Mutations in a minibinder against a helix-turn-helix DNA binding domain protein

A lone histidine sits on a helix of the target, a helix-turn-helix DNA binding domain protein, in a site that also takes in neighboring helices and a strand near the C-terminus.

Target sequence: MGTMSEQFGRLIRRAQGLLERAESERMIGYTLSARQTAEQARLFASSASERQSVAQLIAACGTVAYAIHTSARDCESVRTSVRAGNGPK

Starting 89-residue minibinder: DIIIDLEVKLEPYEEDGEEKTSLLFMMDKANEEEMEAFFEVAKKIAELLGAKVEELTPYKEGNFTYYEADNFIIIKDKDGNVSFFIKLN

The two are predicted to dock like this:
């Protein structure tokens, strides 16, 4: 069992790796994996500097996810229309 | 009835060191009515895939709102872009 500082460092590096892969391969699901890993790291943060690093990483996860969402869609997706019954008509 | 247009794809994510697959539904720039319909469709899909859809607690981080349950997550950004991820296993 590592110390809180060792666990924090391990989880932060893992989250950063997941986010880097998400961005390079345009895999928005990996931004969620990165965010969840950063949230786990928050449980081991023992200083203001460490808590700030987590917050910045979580914000970066959202920024990358937004960029992937708004970029061009790949050819593996399927577009469809779905009827939702909640109108007054 | 309201018709919403969805983009659907298989989306990789990482969990416990393993790459897994989710089903991803996306809609761009949803207005209030379209967003409401999206959530109703997401609930039905989640139920069909065996997820329990009782209460979704929103969590805000930066410009994003997250609605998370055991097997799925919905992500809404500030521009009305919304994604629904649901784990396939």
């Amino acid at each position: 069992m590592g110390t809180m500082s060792e666990q924090f460092g391990r989880l932060i590096r893992r989250a950063q790796g997941l986010l880097e892969r998400a961005e390079s391969e345009r895999m928005i699901g990996y931004t969620l994996s990165a965010r969840q890993t950063a949230e786990q790291a928050r449980l081991f943060a023992s200083s203001a500097s460490e808590r700030q690093s987590v917050a910045q990483l979580i914000a970066a996860c959202g920024t990358v996810a937004y960029a992937i969402h708004t970029s061009a869609r790949d050819c593996e997706s399927v577009r469809t229309s779905v009827r939702a019954g909640n109108g007054p008509k | 009835d309201i018709i919403i247009d969805l983009e659907v794809k298989l989306e990789p994510y990482e969990e416990d060191g393993e790459e897994k697959t989710s089903l991803l539904f996306m809609m761009d720039k949803a207005n209030e009515e379209e967003m409401e319909a999206f959530f109703e469709v997401a609930k039905k899909i989640a139920e069909l895939l065996g997820a329990k859809v009782e209460e979704l607690t929103p969590y805000k981080e930066g410009n994003f709102t997250y609605y998370e349950a055991d097997n799925f997550i919905i992500i809404k950004d500030k521009d009305g872009n919304v994604s629904f991820f649901i784990k396939l296993n």

All structures and effects on binding here were computed, so they are plausible guesses rather than measurements.

The first variant was Y13F/K87L. Binder Tyr13, on strand 1, lay against target Gly29, while Lys87 on strand 6 had no lasting partner. With these mutations made, binding was predicted to be poorer. No reliable pose emerged, leaving it unclear whether the lost hydroxyl or the lost charge mattered.

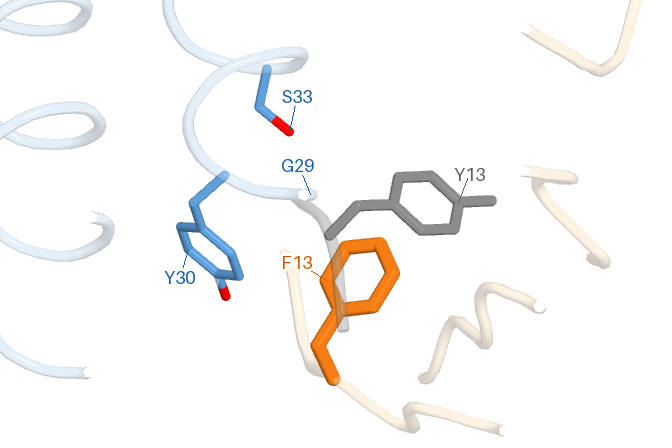
Y13F laid onto the earlier pose, with the old side chain gray, the new one orange, and target Gly29, Tyr30 and Ser33 blue. The close-ups each come from a single predicted structure, whose polar contacts are dashed; the text counts only contacts that most of the models share.

I3T/K87L paired the same leucine with a polar replacement for binder Ile3, which rested on target Ser81 from strand 1. The binder likely ranked below the running best. It could not be placed confidently, and neither mutation could be singled out.

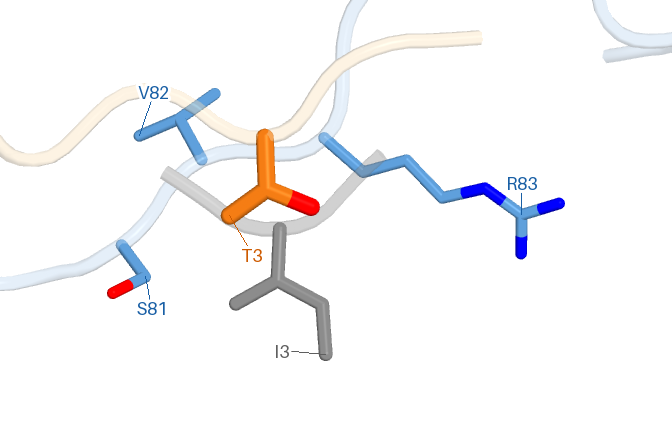
I3T beside target Ser81, Val82 and Arg83.

In Y59R/K87L, the leucine accompanied a change to binder Tyr59 on strand 3, which grazed target Arg35, Glu39 and Arg42. The variant was predicted to leave the binder better able to bind, and it became the running best. Arg59 formed a salt bridge with target Glu39, perhaps outweighing repulsion from the two arginines. Leu87 made no steady contact.

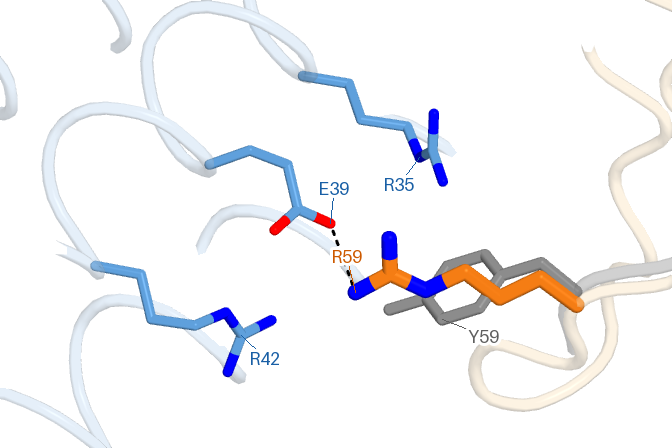
Y59R with target Arg35, Glu39 and Arg42.

E11D/F85M altered strands 1 and 6. Binder Glu11 lay across target Met27, Ile28 and Gly29, hydrogen bonding to the backbone of the last two, while binder Phe85 touched target Ile28 and Leu32. Predicted affinity sank far below the running best, with no dependable pose. Aspartate may have been too short to reach that backbone, and methionine a poor substitute for a flat ring.

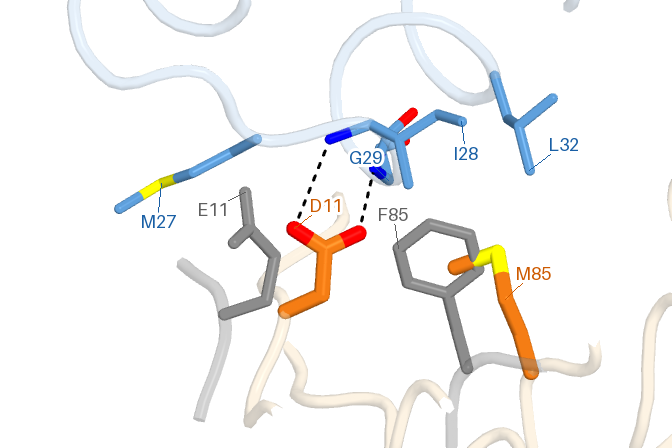
E11D/F85M with target Met27, Ile28, Gly29 and Leu32.

I3E/F85E put glutamates at binder Ile3, now only brushing the target strand, and at Phe85, against target Ile28 and Leu32. Engineered into the running best, the mutations greatly loosened modelled binding. The pose was uncertain, but burying a charge against those nonpolar residues would plausibly be costly.

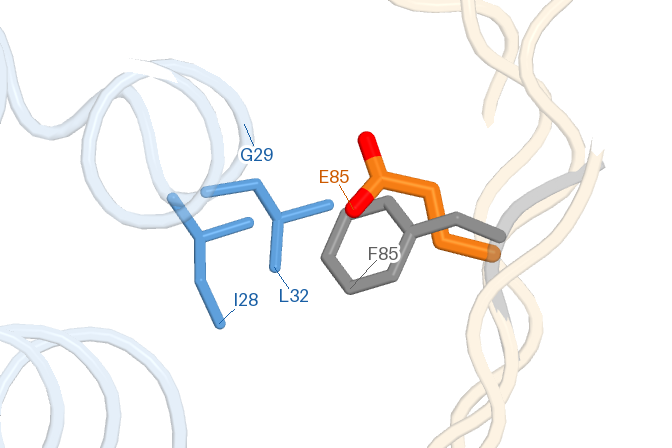
F85E laid onto the earlier pose, near target Ile28, Gly29 and Leu32.

D1F/E11K replaced binder Asp1, salt-bridged to target Arg83, and Glu11, bonded to the backbone of target Ile28 and Gly29. The variant was computed to bind far less strongly than the running best. No clear pose was found, although lysine's inability to accept hydrogen bonds from backbone amides offered one explanation.

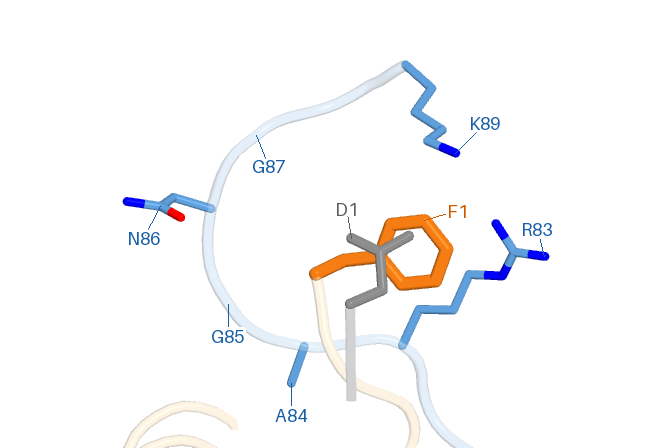
D1F beside the target's tail, including Arg83, Ala84 and Lys89.

Y66D/D77K changed binder Tyr66 on strand 4, which leaned on target Arg35, and binder Asp77 on strand 5, which touched the target's own Tyr66. With both made, binding was expected to be much poorer. The complex was too uncertain to read, but removing an aromatic ring and reversing a charge may have disrupted the sheet's fit against the target helices.

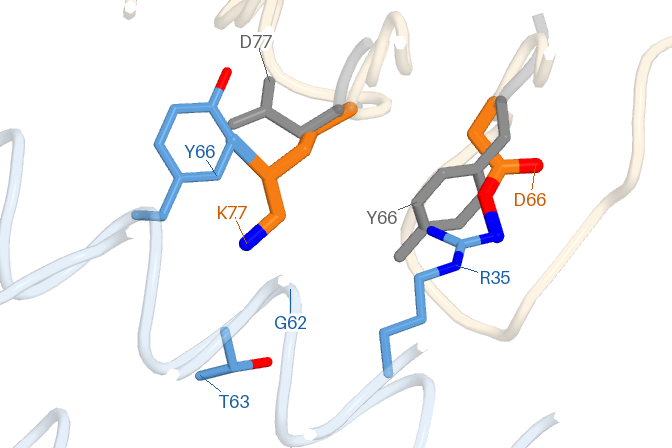
Y66D/D77K with target Arg35, Gly62, Thr63 and Tyr66.

V8A/V82H involved binder Val8, whose backbone paired with target Val78, and binder Val82 on strand 6, which skimmed target His69. Modelled affinity fell far below the running best, and no trustworthy pose remained. Valine favors strands, so losing two might have weakened the binder's sheet.

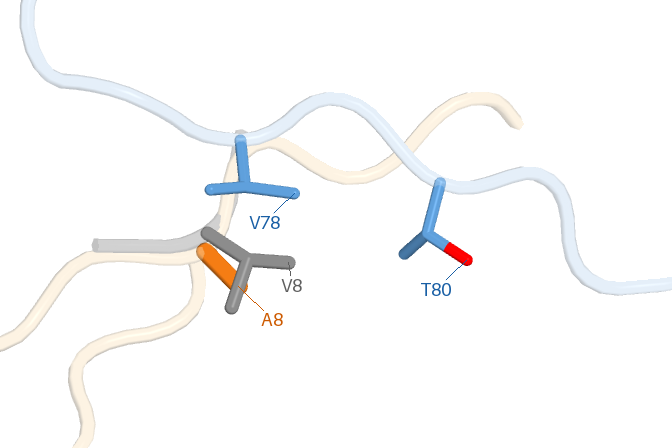
V8A opposite target Val78 and Thr80.

E7D/F64L shortened binder Glu7 on strand 1, salt-bridged to target Arg73 and Arg79, and Phe64 on strand 4, which covered target Gly62, Thr63 and Tyr66. The binder likely ranked above the running best, and both mutations were carried forward. Asp7 kept the Arg79 bridge, and Leu64 still met Gly62 and Tyr66. Binder Asn63, Tyr66 and Ile75 gained contacts with target Tyr66, Leu32 and His69 respectively, though other His69 contacts went. The smaller side chains may have let the sheet settle against the helices.

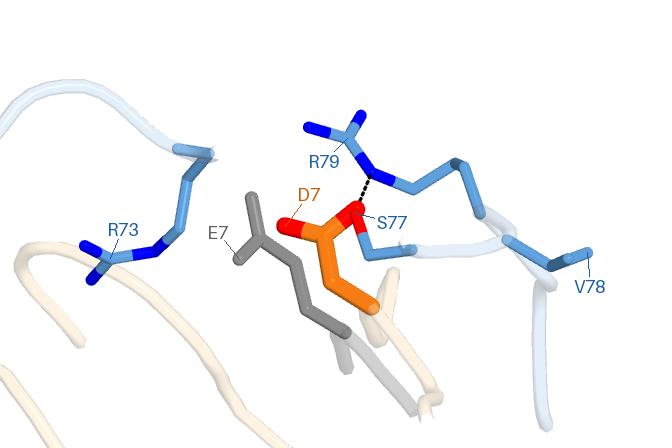
E7D with target Arg73, Ser77 and Arg79.

I4L/E14D changed binder Ile4, backbone-paired with target Val82, and Glu14 at the far end of strand 1, which bridged to target Arg14 and contacted Leu18, Tyr30 and Ser33. The variant was predicted to leave the binder about as able to bind, and was not kept. Both new residues preserved those contacts, which probably explained the tie. Leu4 also reached target Ala84, while some packing elsewhere lapsed.

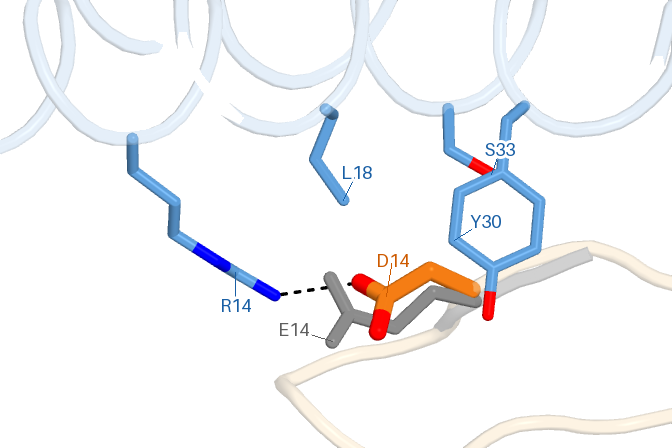
E14D with target Arg14, Leu18, Tyr30 and Ser33.

D16F/E19D replaced binder Asp16, a loop residue just reaching target Arg14, and Glu19 on strand 2, which bonded to target Arg21 and Tyr30. Predicted affinity dropped below the running best. Phe16 lay against target Arg14 and Leu18, but Asp19 lost both partners, and the shifted pose drew binder Glu14 off target Leu18 and Ser33. The new packing apparently did not repay those losses.

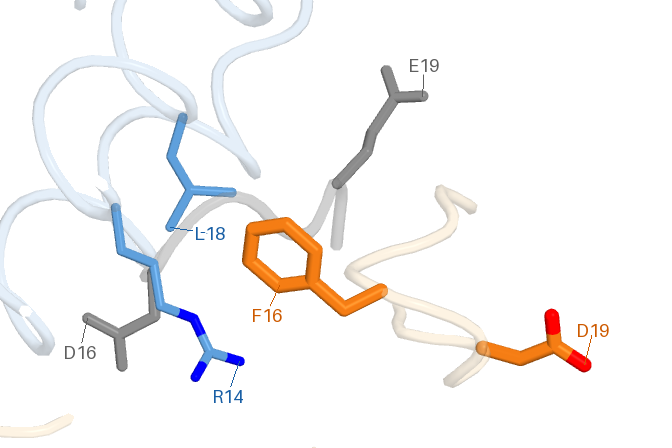
D16F/E19D near target Arg14 and Leu18, with the old binder laid onto the new pose.

N63S/V82S put serines at binder Asn63, a loop residue touching target Tyr66, and binder Val82, at the edge of target His69. Built into the running best, they sharply loosened predicted binding. Ser63 lost the tyrosine contact, while Ser82 remained marginal. That small change hardly explained so large a drop, and the valine may have supported the binder's fold.

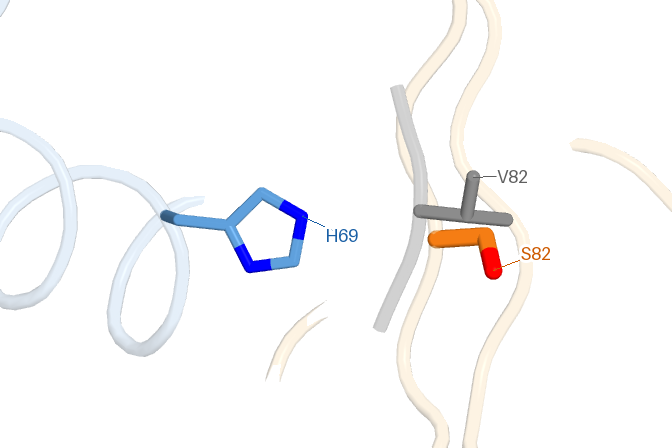
V82S near target His69.

I4S/V8I changed binder Ile4 and Val8, whose backbones paired with target Val82 and Val78. The variant bound far less strongly than the running best in the prediction. It adopted a different pose in which neither position held the target, suggesting that side chains can influence even pairing made through the backbone.

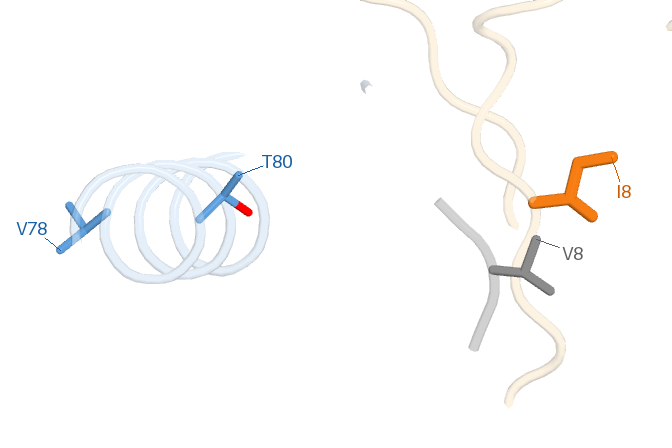
V8I with target Val78 and Thr80.

I3N/D28W replaced binder Ile3, then resting on target Arg83, and the loop residue Asp28, salt-bridged to target Arg73. With these changes, binding was expected to be poorer. Trp28 contacted target His69, Ala72 and Arg73, but the pose shifted, Asn3 lost contact, and binder Ile2 and Ile4 came unpaired from the target strand. That fraying probably cost more than the tryptophan gained.

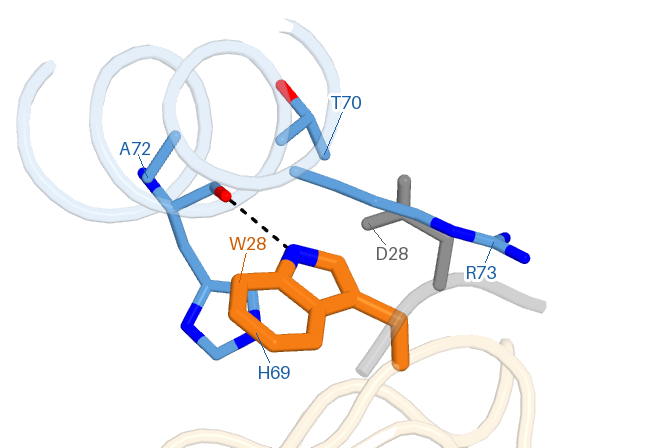
D28W with target His69, Ala72 and Arg73.

E14D/N81S shortened binder Glu14, the partner of target Arg14, and Asn81 on strand 6, which touched target His69. The binder likely ranked below the running best. Ser81 still met the histidine, but binder Ile75 no longer did, and Asp14 lacked the salt bridge. Since Asp14 had kept that bridge in I4L/E14D, its shorter reach alone seemed an insufficient explanation.

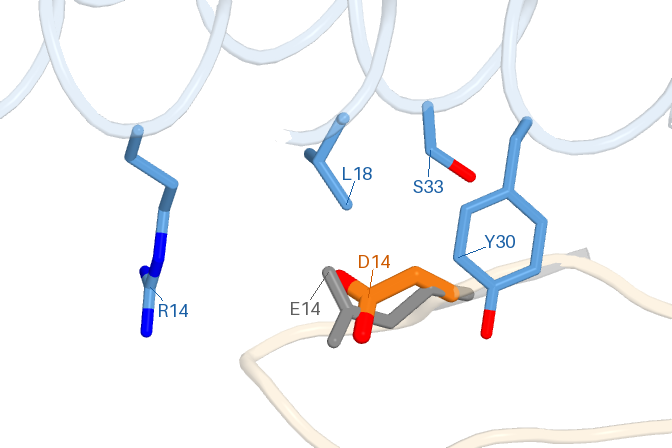
E14D among target Arg14, Leu18, Tyr30 and Ser33.

I3Y/R59D enlarged binder Ile3, against target Arg83, and reversed the charge of Arg59, bridged to target Glu39. The variant was predicted to leave the binder much less able to bind. Tyr3 retained its neighbor, but Asp59 had none in the shifted pose. Repulsion from Glu39 may have contributed, despite the target arginines nearby.

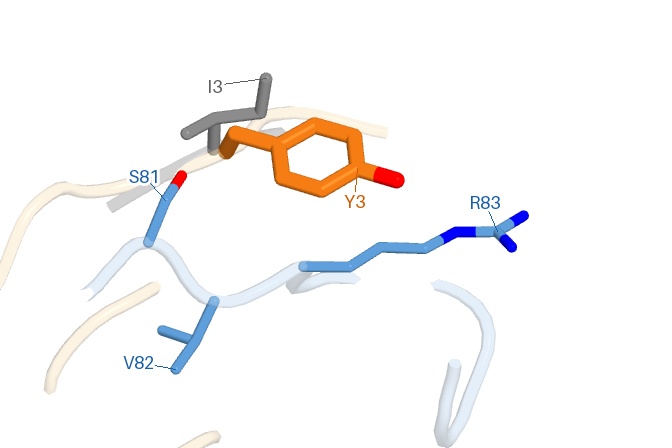
I3Y beside target Ser81, Val82 and Arg83.

N63K/E68A changed binder Asn63, against target Tyr66, and Glu68 on strand 4, salt-bridged to target Arg35. Computed affinity sank far below the running best. Ala68 still touched the arginine but could not pair with its charge, and Lys63, like serine before it, lost the tyrosine. Either loss could have mattered.

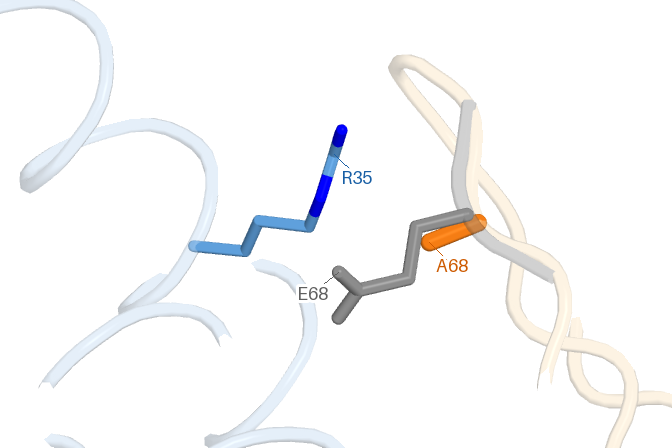
E68A at target Arg35, with the old binder laid onto the new pose.

D28L/D79E altered two binder loop aspartates, Asp28 bridging to target Arg73 and Asp79 hydrogen bonding to target Tyr66. Introduced into the running best, the mutations greatly weakened modelled binding. Leu28 lay against target His69 and Arg73, while Glu79 found no partner and packing elsewhere on the helices lapsed. Nonpolar contact seemingly failed to make up for the lost polar bonds.

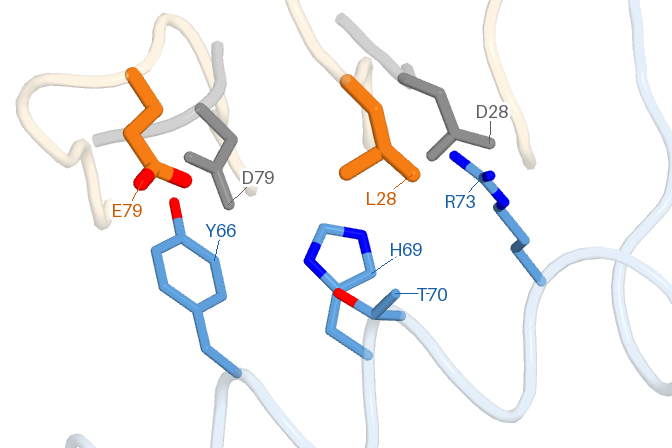
D28L/D79E with target Tyr66, His69 and Arg73.

Y13F/M26S removed the hydroxyl from binder Tyr13, against target Gly29, and shrank Met26 on strand 2, which only grazed target Arg73 and Ser77. The variant was predicted to bind more strongly than the running best, and replaced it. In a shifted pose, Phe13 spread over target Met27, Gly29 and Tyr30, and Ser26 brushed target His69. Binder Glu15 gained a bridge to target Arg14, while Glu14 left target Leu18 and Ser33. Y13F had fared worse with K87L in the starting design, so any benefit from the ring probably depended on Ser26 or the intervening mutations.

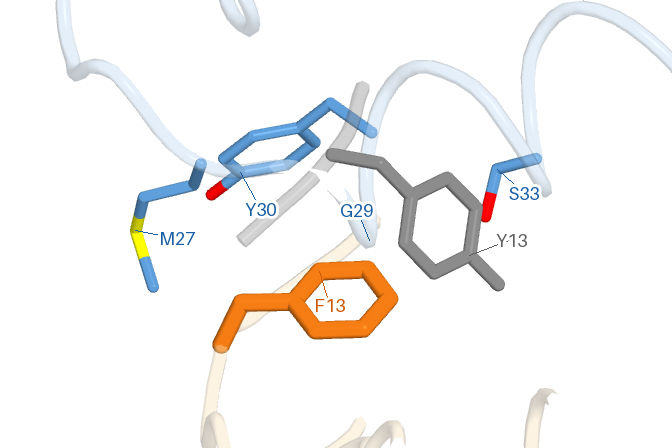
Y13F with target Met27, Gly29, Tyr30 and Ser33, the old binder laid onto the new pose.

The overall best was E7D/Y13F/M26S/Y59R/F64L/K87L, with a confidently modelled interface and far better predicted binding than the start. Its mutations arrived in pairs, so none earned sole credit.

Final sequence: DIIIDLDVKLEPFEEDGEEKTSLLFSMDKANEEEMEAFFEVAKKIAELLGAKVEELTPRKEGNLTYYEADNFIIIKDKDGNVSFFILLN

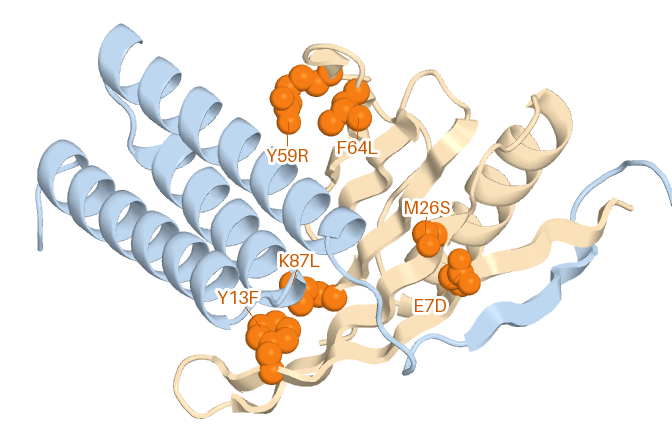
The final complex, with the target pale blue, the binder pale orange and the changed side chains as orange spheres.

The predictions favored a binder whose edge strand paired, through positions 2, 4, 6 and 8, with target Ala84, Val82, Thr80 and Val78. Branched nonpolar side chains suited those positions, with an acid at binder position 7 facing target Arg79. Further along, binder Glu11 bonded to the backbone of target Ile28 and Gly29, an aromatic ring at 13 covered target Met27 and Tyr30, and acids at 15 and 16 met target Arg14. Across the sheet, the predictions favored nonpolar packing: binder Phe85 against target Ile28, Leu32, Ala65 and His69, binder Ile73 and Leu87 against target Leu32, and binder Leu64 and Ile75 against target Tyr66. Arginine fared better than aspartate at binder position 59, although it ended up against target Ala59 without its salt bridge.

With the caution that every mutation had a partner, the predictions argued against shortening or reversing binder Glu11, replacing Phe85 or the strand valines at 8 and 82, and disturbing binder Asn63, Tyr66, Glu68, Asp77 or Asp79. Variants with bulky nonpolar residues at binder loop positions 16 or 28 gained local contacts but lost others, and all were predicted to bind less well.